A tyrosine in a loop, flanked by glutamate-rich stretches of helix and strand, marks this site on a bacterial ArsR-type helix-turn-helix protein. The binder is an antibody Fv. All structures and binding effects described here are predicted, not measured.

Target: MPEKNPFDHNDIDDVIHGRLRLGIMAYLSSVSPAIFGELRDKVGATDGNLSTHLRKLEEAGYVELEKRFVGRRPQTRIHLTEPGRKAWMGWLDRMQALMRAAE

Starting binder: VH: QVQLVQSGAEVKKPGSSVKVSCKASGGIFIYFAASWVRQAPGQGLEYLGWIDPEKGTTKYNEKFKGRVTITADKSTSTAYMELSSLRSEDTAVYYCARAQLSKSGVPSGFDYWGQGTMVTVSS VL: DVVMTQSPLSLPVTLGQPASISCRSSQSLLDSDGDTLLYWFQQRPGQSPRRLIWKGSYQASGVPDRFSGSGSGTDFTLKISRVEAEDVGVYYCMQAIQGPPTFGQGTKLEIK

Numbering is sequential along each chain, and binder residues are marked VH or VL. At the start, CDR-H1 lies against target Tyr62 and Pro83, while VH Gln100 and VL Arg51 meet target Glu64. Each trial is compared with the current lead, initially this starting design.

The first trial makes the edit VH Y31I in CDR-H1, where the tyrosine rests against target Tyr62, Pro83, Lys86 and Ala87. The variant is predicted to engage the target far less strongly than the current lead. No reliable bound arrangement emerges, perhaps because a branched aliphatic side chain cannot cover the same surface as the ring.

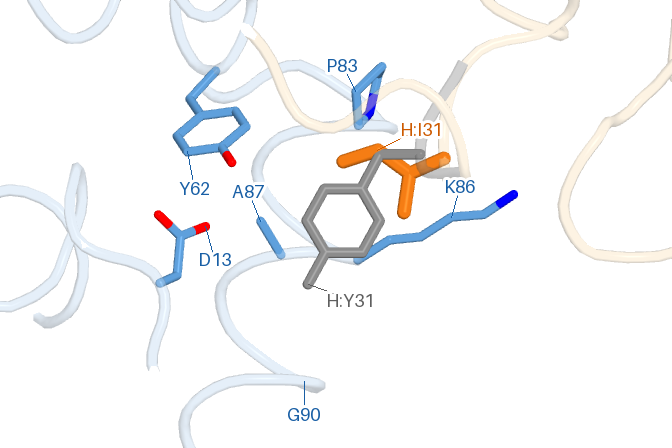
VH Y31I is shown with the old side chain gray, the new one orange, and target residues, including Tyr62, Pro83, Lys86 and Ala87, blue. In every panel, a dashed line is a polar contact in that particular model; the description keeps to bonds found in a majority of the models.

VH I28T changes a CDR-H1 isoleucine that only grazes target Asp13 and Tyr62. Modeling suggests that the binder gains affinity. The threonine hydrogen-bonds to target Tyr62, so the likely benefit is a defined polar contact in place of a marginal one. This variant becomes the current lead.

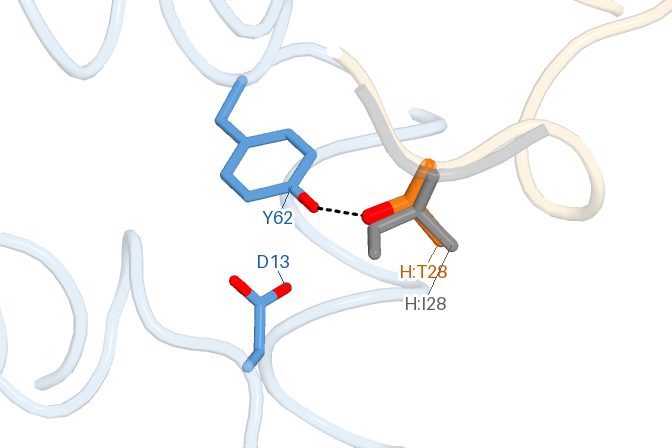
VH I28T is shown beside target Asp13 and Tyr62.

VL Q59T alters a CDR-L2 glutamine that brushes target Leu65. Compared with the current lead, it produces about equivalent predicted binding. Threonine makes the same glancing contact, suggesting a peripheral position, and the edit is not kept.

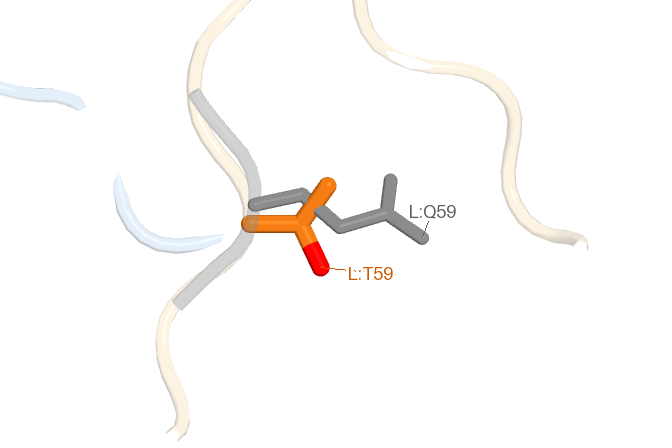
VL Q59T is shown with no target residue close enough to draw.

VH Y31V returns to the tyrosine lying across target Tyr62, Pro83, Lys86 and Ala87. This CDR-H1 edit weakens predicted binding. Valine only skims target Tyr62 and Pro83 and is probably too short to fill the space. A hydrogen bond gained between VH Arg98 and the backbone of target Glu59 does not compensate.

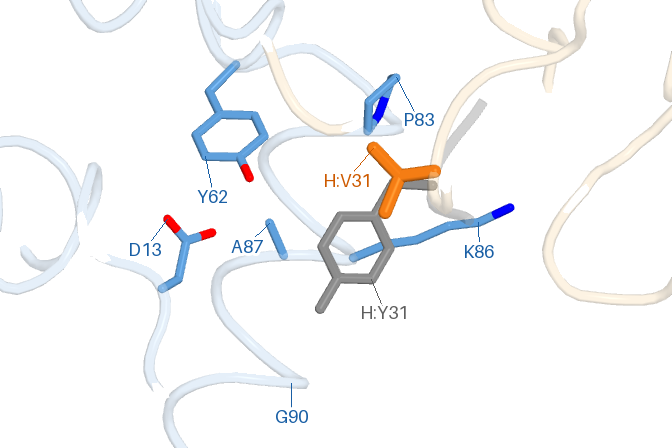
VH Y31V is shown among target Tyr62, Pro83, Lys86 and Ala87.

VH Y31D exchanges the same ring, on the same patch, for a carboxylate. Introduced into the current lead, it produces a loss in computed binding. Aspartate hydrogen-bonds to target Tyr62, and contacts appear elsewhere, but the ring's packing is gone. As with isoleucine and valine, the missing aromatic surface is the likely cost.

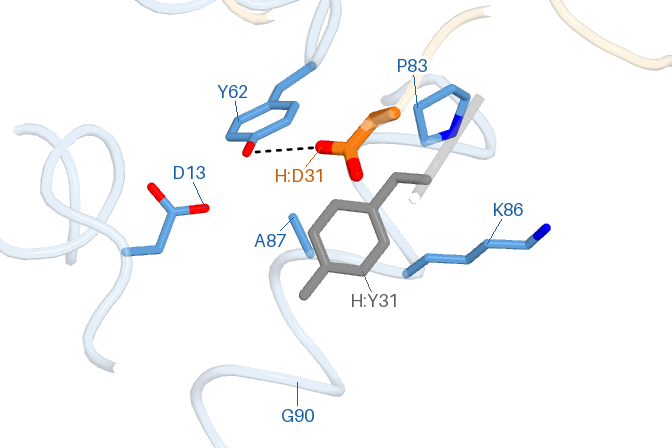
VH Y31D is shown among target Tyr62, Pro83, Lys86 and Ala87.

VL W54K replaces a framework tryptophan that lies against target Glu64, Glu66 and His79. The variant is predicted to engage the target about as strongly as the current lead. The lysine forms a salt bridge with target Glu58 and a hydrogen bond to the backbone of target Leu65. VL Lys55 pairs with target Glu64 and Glu66, while VL Arg51 loses its salt bridge. Gains and losses appear to cancel, and tryptophan stays.

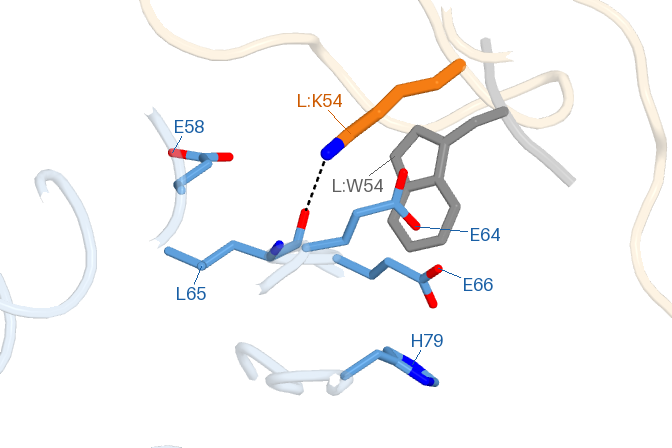
VL W54K is shown with target Glu58, Glu64, Leu65, Glu66 and His79.

VH R98N shortens a CDR-H3 arginine that, in the current lead, lightly touches target Glu59, Ala60 and Gly61. Modeling suggests a large loss of affinity, and the binder cannot be placed with confidence. Such light contacts do not explain so large an effect. Arginine may support the shape of its loop or complement the acidic site.

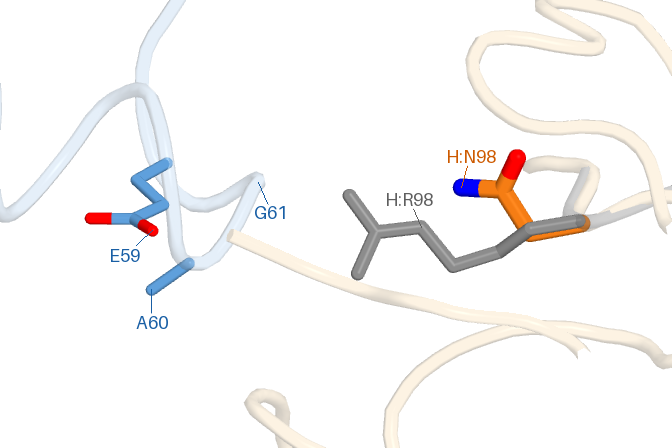
VH R98N, laid onto the current lead's pose, is shown near target Glu59, Ala60 and Gly61.

VL W54Y puts a smaller ring where tryptophan meets target Glu64, Glu66 and His79. Compared with the current lead, it gives roughly equivalent modeled binding. Tyrosine still presses on target Glu64 and hydrogen-bonds to the target's Glu58 and Leu65 backbone, while VL Lys55 takes over the salt bridge from VL Arg51. The position seems to accept either packing or polar contacts. The edit is not kept.

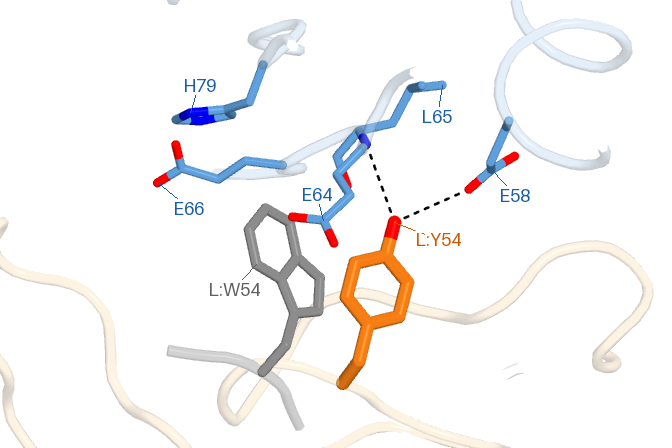
VL W54Y is shown with target Glu58, Glu64, Leu65, Glu66 and His79.

VH F32Y adds a hydroxyl to a ring seated against target Gly61 and Pro83. This CDR-H1 edit greatly weakens predicted binding. With no dependable model of the complex, the cause is uncertain, but the site may lack room for a longer side chain.

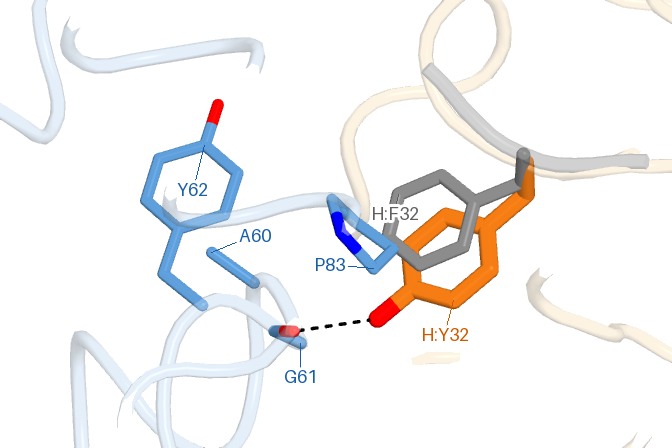
VH F32Y is shown beside target Ala60, Gly61, Tyr62 and Pro83.

VL Y58F removes the hydroxyl from a CDR-L2 tyrosine that leans on target Glu66. Introduced into the current lead, it produces essentially no change in expected binding. Phenylalanine keeps the contact, which suggests that the hydroxyl contributes little. The current lead stands.

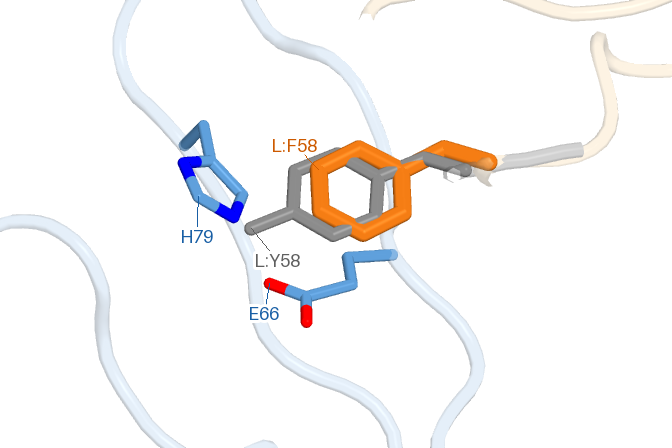
VL Y58F is shown near target Glu66 and His79.

VH R98W places a bulky, neutral ring where arginine skims target Glu59, Ala60 and Gly61. The variant is predicted to engage the target less strongly than the current lead. Tryptophan makes no lasting target contact, and VH Asp111 comes close to the like-charged target Glu64. As with asparagine, losing arginine's charge or flexible reach may be responsible.

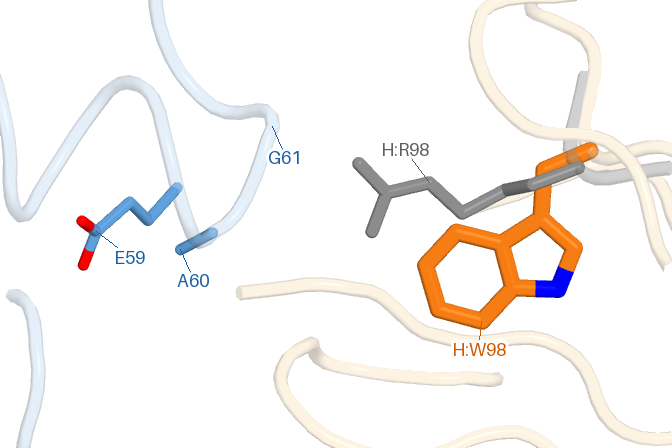
VH R98W is shown near target Glu59, Ala60 and Gly61.

VH F32H substitutes a smaller, polar ring for the phenylalanine on target Gly61 and Pro83. Modeling suggests that the binder gains affinity. Histidine preserves that packing, while VH Thr28 settles against target Tyr62, VH Asp52 forms a salt bridge with target Lys86, and VH Arg98 hydrogen-bonds to the backbone of target Glu59. The compact ring may let its neighbors seat more closely. The edit joins VH I28T in the current lead.

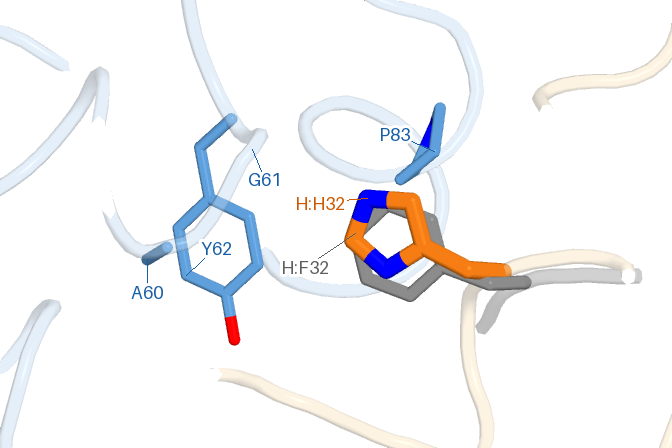
VH F32H is shown beside target Ala60, Gly61, Tyr62 and Pro83.

VH H32L trades that histidine, resting on target Gly61 and Pro83, for an aliphatic side chain. Compared with the current lead, it produces looser predicted binding. Leucine touches the same residues, and VH Glu54 replaces VH Asp52 as the partner of target Lys86. The contacts do not clearly explain the loss, although a flat ring may fit better than a branched chain.

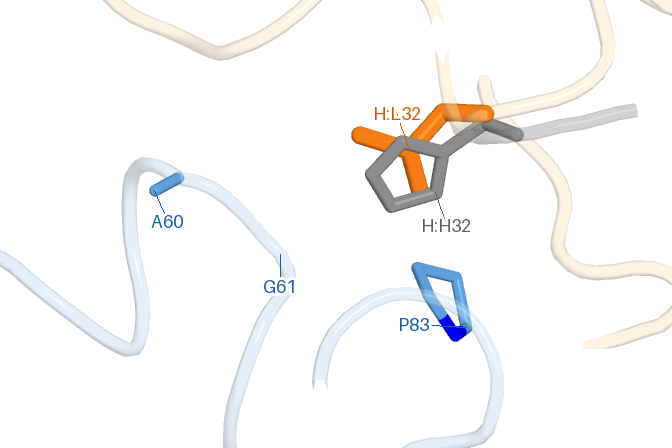
VH H32L is shown beside target Ala60, Gly61 and Pro83.

VL Y58S removes the ring that lies against target Glu66. This CDR-L2 edit weakens computed binding. Serine still contacts that glutamate, but presumably covers less of it. Since phenylalanine is tolerated, the ring appears to be the useful part of this tyrosine.

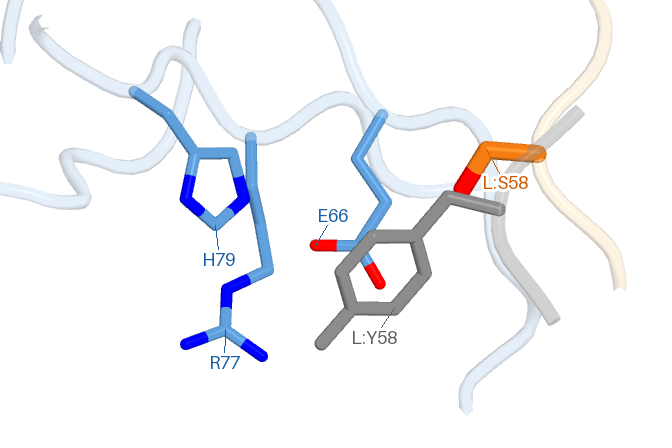
VL Y58S is shown near target Glu66, Arg77 and His79.

VH G109H adds a side chain at a CDR-H3 glycine with no persistent target contact. Introduced into the current lead, it produces a gain in predicted binding. Histidine both lies against target Glu64 and hydrogen-bonds to it, which probably outweighs the approach of VH Asp111 to the same negative charge. Meanwhile, VH Thr28 shifts its hydrogen bond from target Tyr62 to the backbone of target Ala60. The edit is carried forward.

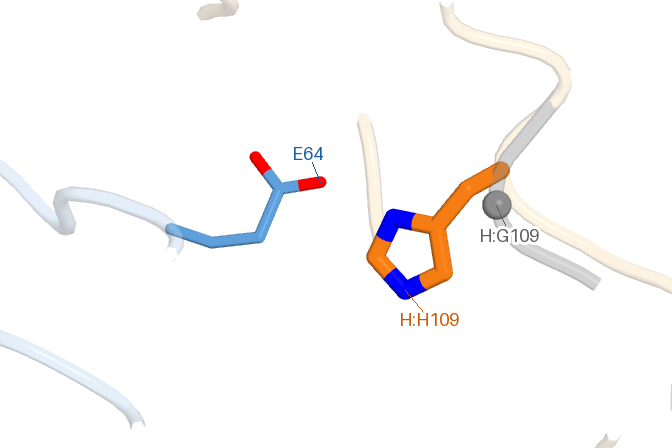
VH G109H is shown next to target Glu64.

VH P53I changes a CDR-H2 proline that has no consistent contact with the target. The variant is predicted to bind about as strongly as the current lead. Isoleucine also finds no partner, which may explain the tolerance, although VH Thr28 loses its contacts with target Ala60 and Tyr62. Proline is retained.

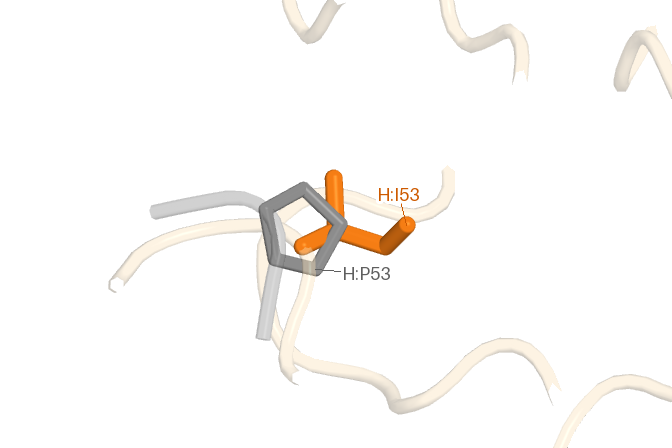
VH P53I is shown with no target residue close enough to draw.

The best design overall carries VH I28T/F32H/G109H. It is predicted to bind far better than the starting design, and its interface is modeled with moderate confidence.

Final binder: VH: QVQLVQSGAEVKKPGSSVKVSCKASGGTFIYHAASWVRQAPGQGLEYLGWIDPEKGTTKYNEKFKGRVTITADKSTSTAYMELSSLRSEDTAVYYCARAQLSKSGVPSHFDYWGQGTMVTVSS VL: DVVMTQSPLSLPVTLGQPASISCRSSQSLLDSDGDTLLYWFQQRPGQSPRRLIWKGSYQASGVPDRFSGSGSGTDFTLKISRVEAEDVGVYYCMQAIQGPPTFGQGTKLEIK

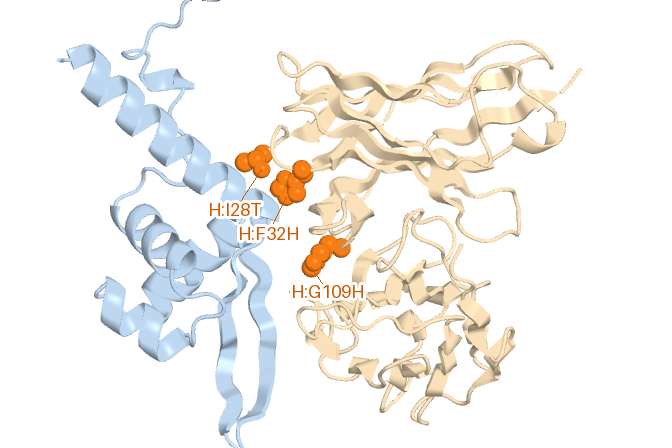
The whole final complex is shown with the target pale blue, the binder pale orange, and side chains that differ from the start as orange spheres.

Around target Tyr62 and Pro83, the predictions favor a closely fitted CDR-H1: a small hydrogen-bonding threonine at VH 28, a broad tyrosine ring at VH 31 and a compact histidine ring at VH 32. Along the acidic stretches, they favor arginine at VH 98, near the backbone of target Glu59, and histidine at VH 109, which joins VH Gln100 and VL Arg51 around target Glu64. Target Glu66 is best matched by an aromatic ring at VL 58, with or without a hydroxyl. VL 54, VL 59 and VH 53 tolerate the alternatives tried.

The changes to avoid, on these predictions, are smaller nonaromatic residues at VH 31 or VL 58, tyrosine or leucine at VH 32, and loss of the arginine at VH 98, however light its contacts appear.